Nanobody Mutants Against a GIY-YIG Nuclease Family Protein: Worked Problems

The target is a GIY-YIG nuclease family protein from Ruoffia.

Target sequence: MDKKSRKQLINEYKNRKPEMGIISIKNNSTKERFLDISKSIQADLNSHRFKLKANWHPNHRIQVIWNEHSEADFEFSVIKELEYEDSTVDYTEKLEAILMECLEADHYASRLNKE

Starting nanobody, the first baseline, numbered sequentially along the chain: QVQLQESGGGLVQAGGSLRLSCKASGIILSEAGVTWYRQAPGKERELVALITPDGTTKTVDSVKGRFTISRDNVQNTVYLEMNNLKPEDTAVYYCNAFRRGSDYDYWGQGTQVTVSS

This is the structural model for those sequences.
């Protein structure tokens, strides 16, 4: 059994790289897709679901369709991942560029967060 | 001029309790969604608890039963009551306020919570 040393485990923890990319919340009935950049994909998707279930999401449109449709009609996903090496670099501009490409490619897509 | 000011952080032993306050000016917290986030060193900021204008509260599973969010409408203040604190609760805690349909949310500066073992 190949066990990691204590130093290896500490280094892996310190070097953890959150997944970054473009998150998507889509309603399959209306075809509406809400997109945002994310520097921590799972944390942001969890936060959005949490706010929608609390009936207090900052995006008015997504909250309206959340309330009018079954939760099963929504798809929470990642549509693009950003590959990166250095977790200390600010990737906001790269992520925004990818988001703009995604918005241009889908007529039903809109920004989840307005900047 | 919206301002959110967190207070009540500090050093506490594991198993102890703290109550954080988020006092607001320039925004009426009873008309906003108010969220507590926390960020530990080297980690992402994560949502901890939310209170809505109608008083609905929610907490994430990792703190459920230990943390309670509440609001005092007279003081225009939201609280996070933290009980049975653990070393993994060590973080800077931030208050965030947002109104439905708003283009903008507001953040406080944060208050440090340190839980020693």

Structures and binding effects here are all computed from models; none has been tested by experiment.

1. Determine whether the Arg100→Ala, Asp103→Thr mutant retains, exceeds, or falls short of the binding of the baseline. Result: It is predicted to fall short, so the baseline stays. Both residues are in CDR3. In the baseline, Arg100 hydrogen-bonds to the target's Asn55, at both backbone and side chain, and packs against Asn55 and Trp56; Asp103 only grazes the target's Lys114. The mutant gives no dependable pose. Alanine cannot replace arginine's side-chain hydrogen bonds, which may explain the loss, though the two mutations are not separated.

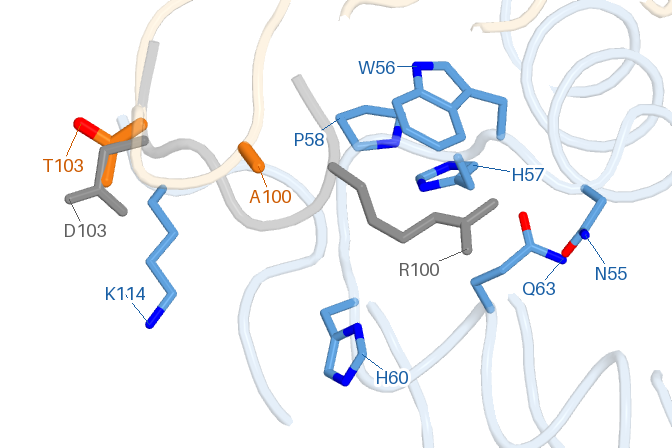
Arg100→Ala and Asp103→Thr laid onto the earlier design's pose, near target Asn55, Trp56, Pro58 and Lys114 (old side chains gray, new ones orange, target residues blue). Throughout, dashed lines are the polar contacts of just the one model drawn; the description keeps to bonds found in a majority of the models.

2. Would you expect Ala32→Val, Thr52→Gln and Arg100→Pro together to destabilise the binder–target complex? Result: Yes, severely, according to the model; the baseline stays. Ala32 (CDR1) lightly touches the target's Trp56, Thr52 (CDR2) packs against Ala54 and Trp56, and Arg100 makes the Asn55 and Trp56 contacts described above. None of these can be placed reliably in the mutant. Proline's side chain cannot hydrogen-bond as arginine's does, a plausible part of the cost, but each mutation's share is unknown.

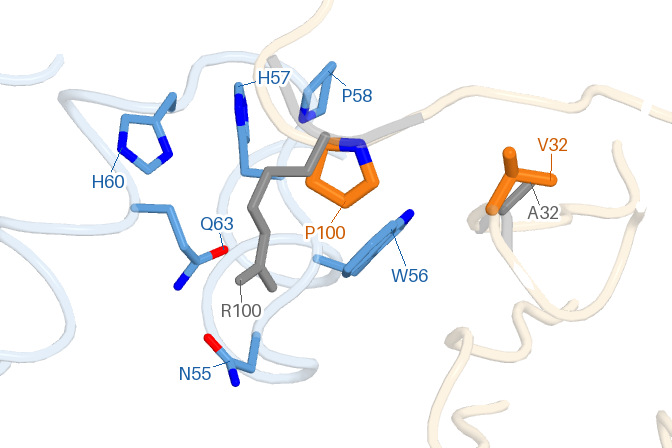
Arg100→Pro and Ala32→Val laid onto the earlier design's pose, near target Asn55, Trp56 and Pro58.

3. Relative to the baseline, would Thr52→Asn with Lys58→Leu be expected to raise or lower binding to the target? Result: Neither; predicted binding is about the same, and the baseline keeps Thr52 and Lys58. Both positions are in CDR2. Asn52 still packs on the target's Trp56 and trades its packing on Ala54 for a side-chain hydrogen bond to that residue's backbone. Leu58 touches the same target residues as Lys58 did: Phe50, Lys53 and Ala54. Perhaps the contacts gained and lost simply balance.

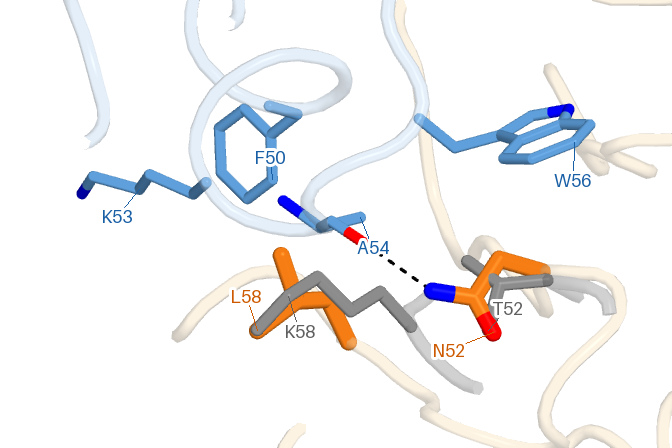
Lys58→Leu and Thr52→Asn, with target Phe50, Lys53, Ala54 and Trp56.

4. Lys58→Leu with Phe98→Leu: keep or toss, binding-wise? Result: Keep; predicted binding improves, and this mutant becomes the baseline. Leu58 again packs on the target's Phe50, Lys53 and Ala54. In CDR3, Leu98 preserves both the backbone hydrogen bond to Trp56 and the packing on Trp56 and Pro58. Elsewhere, Leu50 stops packing on Phe50, and Arg100 loses its hydrogen bond to the backbone of Asn55. Removing a positive charge from beside the target's Lys53 may help, but neither mutation is isolated.

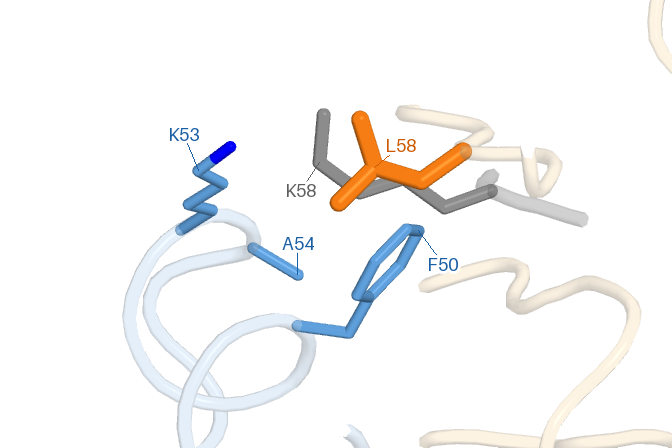
Lys58→Leu, with target Phe50, Lys53 and Ala54.

5. Where does the Thr52→Gln, Asp103→Glu mutant land relative to the baseline? Result: Far below it, by prediction, so the baseline stays. Thr52 had been packing on the target's Trp56 and Asp103 on Lys114; the mutant has no trustworthy pose in which to find either contact. Glu103 keeps the negative charge, so a change of charge there cannot be the cause. The bulkier Gln52 may fit poorly beside Trp56, but the pair cannot be untangled.

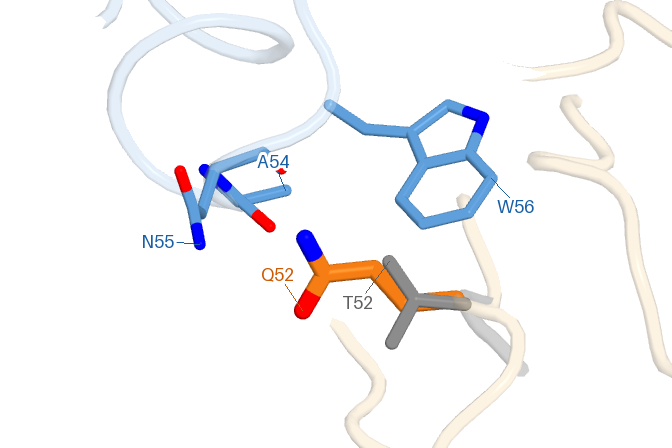
Thr52→Gln laid onto the earlier design's pose, with target Ala54, Asn55 and Trp56.

6. Determine whether the Arg99→Phe mutant retains, exceeds, or falls short of the binding of the baseline. Result: It is predicted to retain it, roughly; the baseline keeps Arg99. This CDR3 side chain only brushes the target's Trp56, before and after. Its neighbour Arg100 regains a hydrogen bond to the backbone of Asn55, without visible benefit overall. A side chain with so little contact probably has little influence, even when charge gives way to an aromatic ring.

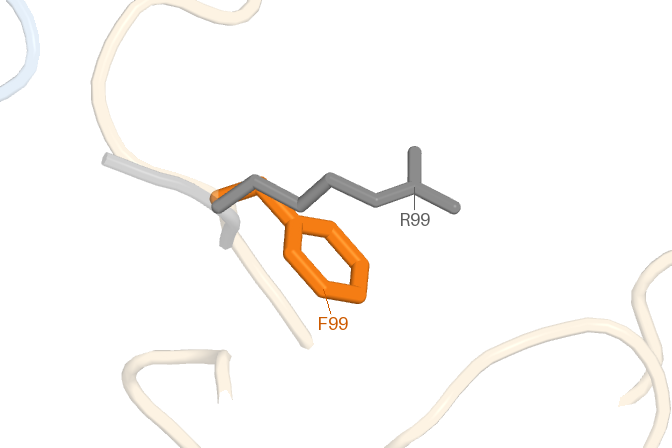
Arg99→Phe, with no target residue close enough to be drawn.

7. Would you expect Pro53→Leu with Leu58→Val to destabilise the binder–target complex? Result: Yes, and strongly, in the model's estimate; the baseline stays. Both mutations fall in CDR2, where Pro53 packs on the target's Trp56 and Leu58 on Phe50, Lys53 and Ala54. The mutant's pose is too uncertain to show what replaces those contacts. Valine is smaller than leucine and may cover less of the target, but the change at 53 could equally be responsible.

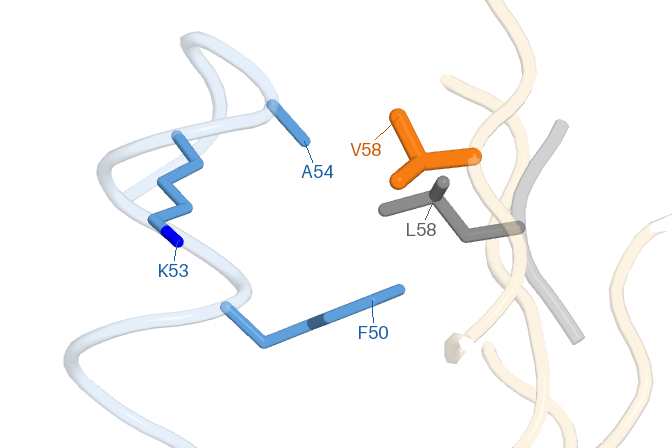
Leu58→Val, with target Phe50, Lys53 and Ala54.

8. Relative to the baseline, would Pro53→Val with Leu98→Met be expected to raise or lower binding to the target? Result: Lower it, by a wide margin, the prediction says; the baseline stays. Pro53 packs on the target's Trp56, while Leu98 packs on Trp56 and Pro58 and makes a backbone hydrogen bond to Trp56. No reliable arrangement survives in the mutant. Both replacements are still hydrophobic, so lost greasiness does not account for the drop, and the contacts offer no clearer explanation.

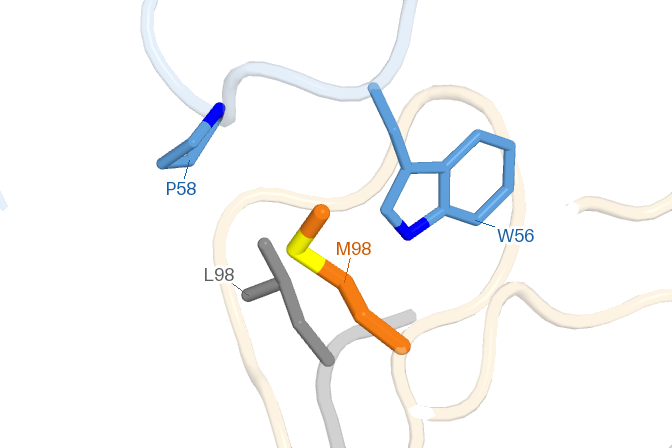
Leu98→Met, with target Trp56 and Pro58.

9. Asp103→Gln: keep or toss, binding-wise? Result: Keep; predicted binding improves, and Gln103 enters the baseline. Asp103 packed on the target's Lys114. Gln103 does the same and adds a side-chain hydrogen bond to the backbone of Lys114. With only one mutation made, the predicted gain belongs to it, and the added hydrogen bond from a longer, uncharged polar side chain is the likely reason.

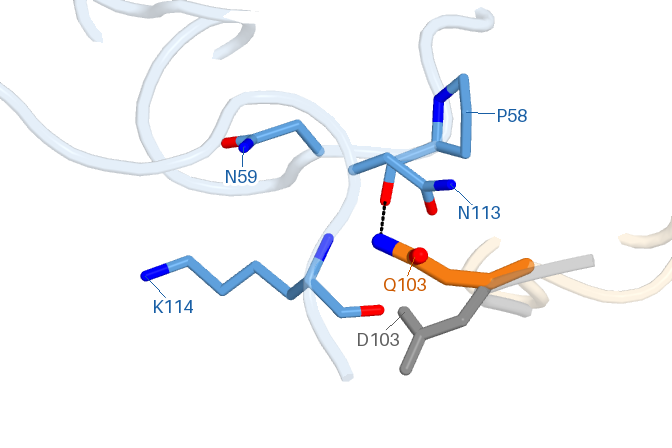
Asp103→Gln, with target Pro58, Asn59, Asn113 and Lys114.

10. Where does the Gly33→Leu, Arg100→Asn, Ser102→Ile mutant land relative to the baseline? Result: Far below it, as modelled; the baseline stays. Leu33 (CDR1) now packs on the target's Trp56, which Gly33 scarcely met, and Leu50 regains packing on Phe50. In CDR3, Asn100 still packs on Trp56, Ile102 loses a faint touch on Pro58, and Leu98 loses its backbone hydrogen bond to Trp56. That lost bond may contribute, but the contacts do not fully explain so large a fall.

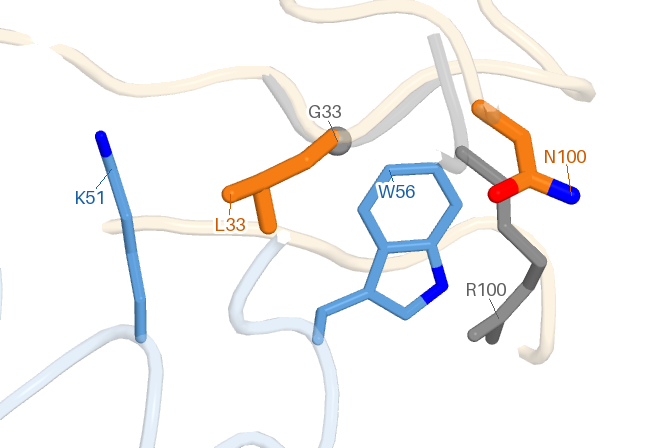
Arg100→Asn and Gly33→Leu, the old binder laid onto the new pose, with target Lys51 and Trp56.

11. Determine whether the Gly33→Asn, Thr59→Ser, Gln103→Asn mutant retains, exceeds, or falls short of the binding of the baseline. Result: It is predicted to fall far short, and the baseline stays. Gly33 and Thr59 (CDR2) have only slight contact, with the target's Trp56 and Phe50 respectively; Gln103 has the hydrogen bond and packing at Lys114. The mutant settles into no dependable pose. Asparagine carries the same amide as glutamine on a shorter chain, so it may not reach as well, though three mutations share the blame.

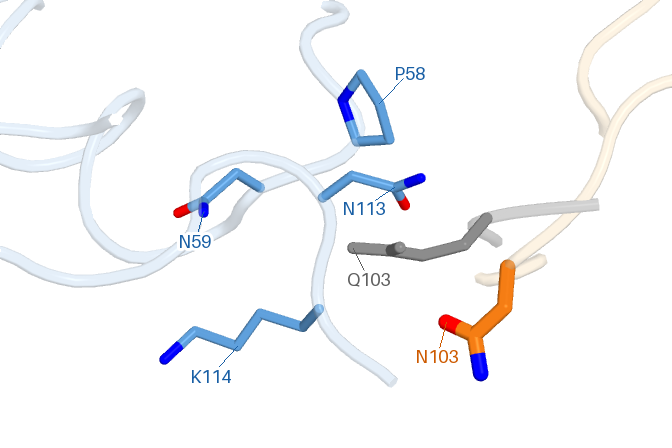
Gln103→Asn laid onto the earlier design's pose, with target Pro58, Asn59, Asn113 and Lys114.

12. Would you expect Ile28→Leu, Leu98→Phe and Arg99→Phe together to destabilise the binder–target complex? Result: No, the complex is likely stabilised, and this mutant becomes the baseline. Residue 28 (CDR1) has no steady target contact either way. Phe98 gives up the backbone hydrogen bond to the target's Trp56 but packs on Lys51 as well as Trp56 and Pro58. Phe99 merely grazes Pro58. Elsewhere, Tyr37 gains a hydrogen bond to Ser47, Glu44 one to the backbone of Ala43, and Gly101 a backbone-to-backbone one with Pro58, while Lys43 and Glu44 lose packing on Asn15 and Ser40. Phe98's larger aromatic surface may help, but the credit is shared.

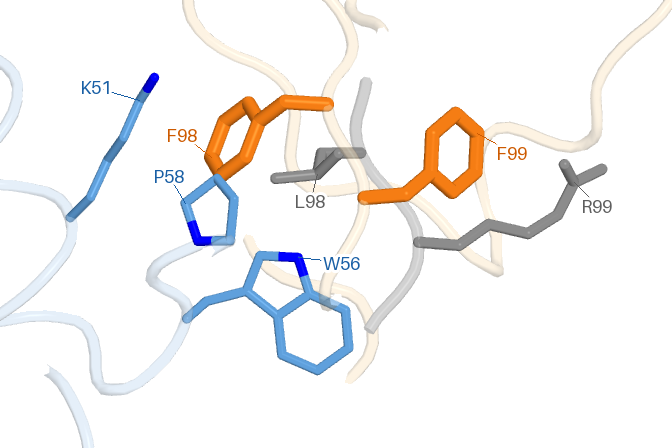
Leu98→Phe and Arg99→Phe, with target Lys51, Trp56 and Pro58.

13. Relative to the baseline, would Pro53→Ile be expected to raise or lower binding to the target? Result: Lower it, very substantially, by prediction; the baseline stays. Pro53 packs on the target's Trp56, and the mutant yields no pose firm enough to show Ile53 doing so. This mutation stands alone, so the loss is its own. Isoleucine is also hydrophobic, which suggests that proline's compact, rigid ring matters here.

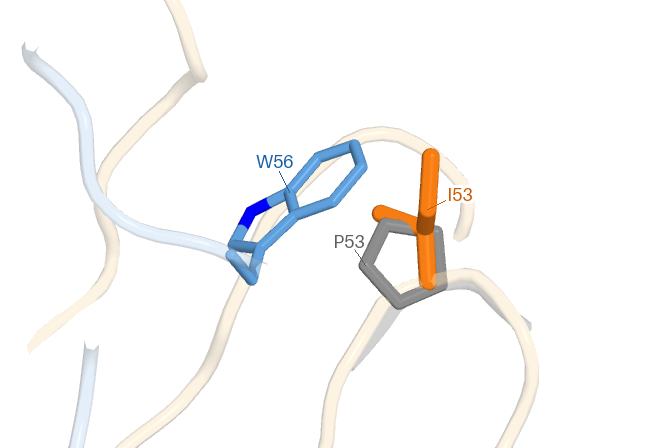
Pro53→Ile laid onto the earlier design's pose, with target Trp56.

14. Leu50→Ser with Pro53→Met: keep or toss, binding-wise? Result: Toss; predicted binding worsens greatly, and the baseline stays. Leu50 (CDR2) packs on the target's Lys51 and Pro53 on Trp56, and neither contact can be traced in the mutant's uncertain pose. Serine offers less hydrophobic surface than leucine, but replacing Pro53 was costly on its own in the previous problem, so the price of Ser50 cannot be read here.

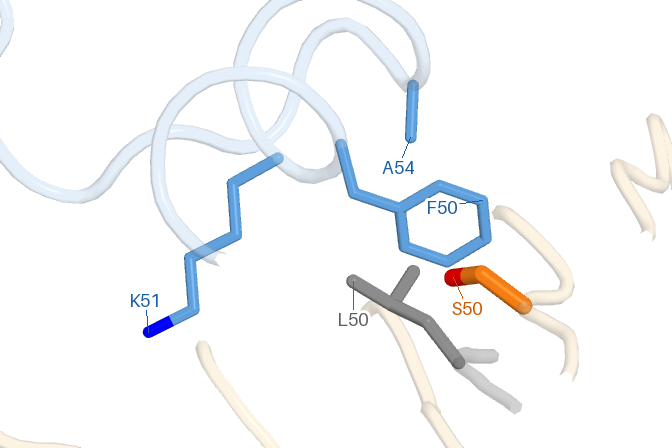
Leu50→Ser, with target Phe50, Lys51 and Ala54.

15. Where does the Gly33→Asp, Thr52→Ile, Arg100→Gly mutant land relative to the baseline? Result: Far below it, the model estimates; the baseline stays. All three positions meet the target's Trp56: Gly33 faintly, Thr52 and Arg100 by packing. Arg100 also hydrogen-bonds to the backbone of Asn55. No credible pose remains. Glycine has no side chain with which to replace arginine's contacts, a likely part of the loss, though not one that can be isolated.

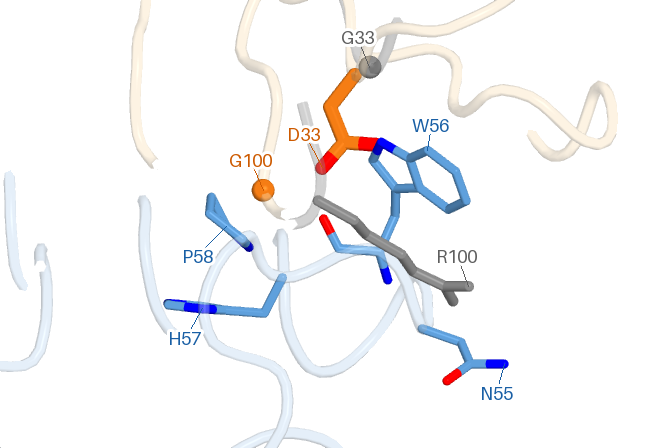
Arg100→Gly and Gly33→Asp laid onto the earlier design's pose, with target Asn55, Trp56 and Pro58.

16. Determine whether the Pro53→Phe mutant retains, exceeds, or falls short of the binding of the baseline. Result: It is predicted to fall far short, and the baseline stays. An aromatic ring might look like a natural partner for the target's Trp56, on which Pro53 packs, yet the model finds no convincing pose. This is again a single mutation, so the loss is its own. Phenylalanine is larger than proline and lacks its rigid backbone ring, so it may not fit the same space.

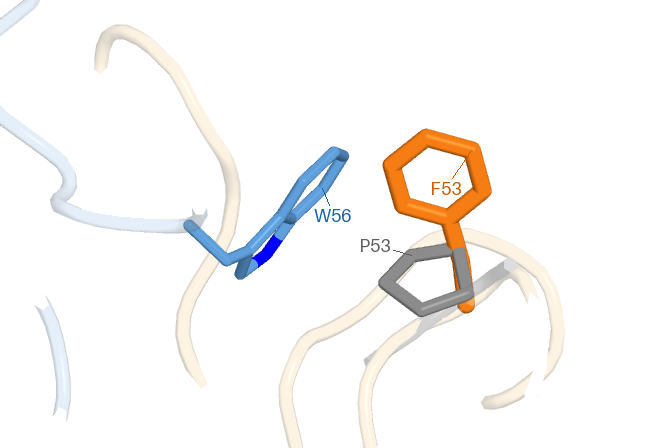
Pro53→Phe laid onto the earlier design's pose, with target Trp56.

17. Would you expect Glu31→Ile, Thr52→Asn and Phe99→Leu together to destabilise the binder–target complex? Result: Yes, heavily, by prediction; the baseline stays. Residue 31 (CDR1) lightly touches the target's Trp56 before and after. Asn52 keeps the packing on Trp56 and adds a side-chain hydrogen bond to the backbone of Ala54. Leu99 loses a faint touch on Pro58, and Glu44 its hydrogen bond to the backbone of Ala43. These modest changes do not explain so large a drop.

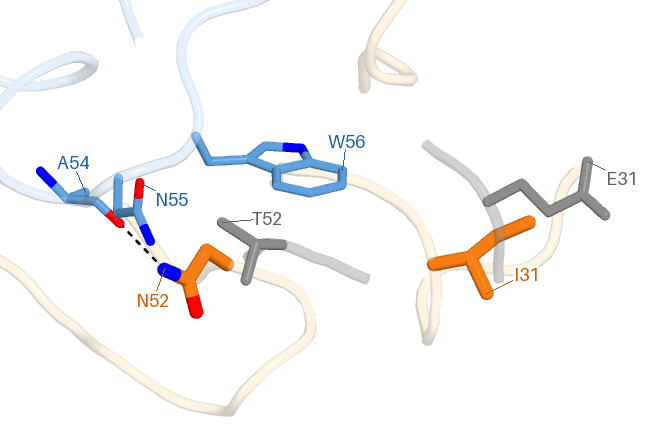
Thr52→Asn and Glu31→Ile, with target Ala54, Asn55 and Trp56.

18. Relative to the baseline, would Thr57→Ile, Gln103→Ser and Asp105→Glu together be expected to raise or lower binding to the target? Result: Raise it, most likely; the mutant becomes the baseline. Residue 57 (CDR2) has no steady target contact either way. In CDR3, Ser103 packs on the target's Asn113, which Gln103 only grazed in this baseline, and Glu105 forms a salt bridge with Lys51 where Asp105 had no steady contact. Leu47 loses packing on Ser47. Glutamate's extra length may let its negative charge reach the lysine, though the gain belongs to the group.

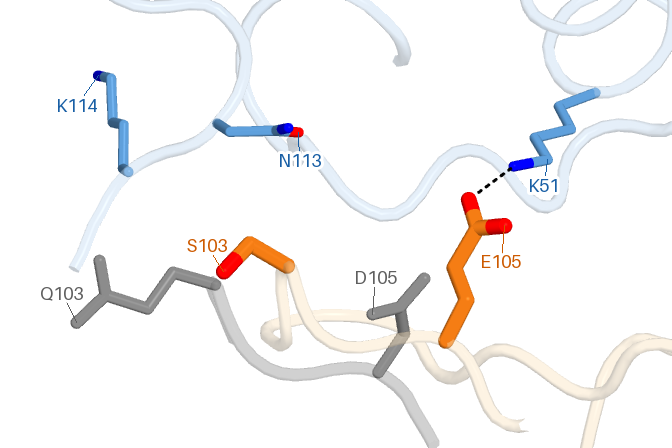
Gln103→Ser and Asp105→Glu, with target Lys51, Asn113 and Lys114.

This last mutant is the best of the series, with predicted binding far better than the starting nanobody's: QVQLQESGGGLVQAGGSLRLSCKASGILLSEAGVTWYRQAPGKERELVALITPDGTILTVDSVKGRFTISRDNVQNTVYLEMNNLKPEDTAVYYCNAFFRGSSYEYWGQGTQVTVSS

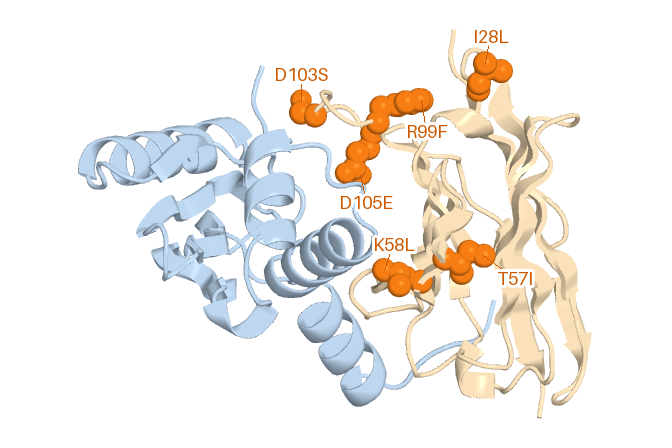
The whole final complex, target pale blue and binder pale orange, with the side chains that differ from the start as orange spheres.

What does this target want from a binder? The predictions favor a close fit around its Trp56, where the binder's Thr52, Pro53, Phe98 and Arg100 all pack. Pro53 is the clearest case: Ile and Phe each fail alone, and Leu, Val and Met fail in company, so keep the proline. At 58, leucine suits the patch formed by Phe50, Lys53 and Ala54, though its benefit was never isolated. At 98, a large hydrophobic side chain fits; Phe and Leu both appear in improved designs.

Arg100 is best kept for its contacts with Asn55 and Trp56, since every mutant replacing it loses, always alongside other changes. The same caution applies to Gly33, where larger residues appear only in losing mutants. Thr52 is a safe choice: Gln and Ile appear only in failures, while Asn gives mixed results. At 103, an uncharged polar residue is favored: Gln beats Asp on its own, and Ser arrives with a further gain, but Thr and Asn sit in losing combinations. Finally, a negative charge that can reach Lys51, as Glu105 does, looks favorable, though it too was tested only in a group.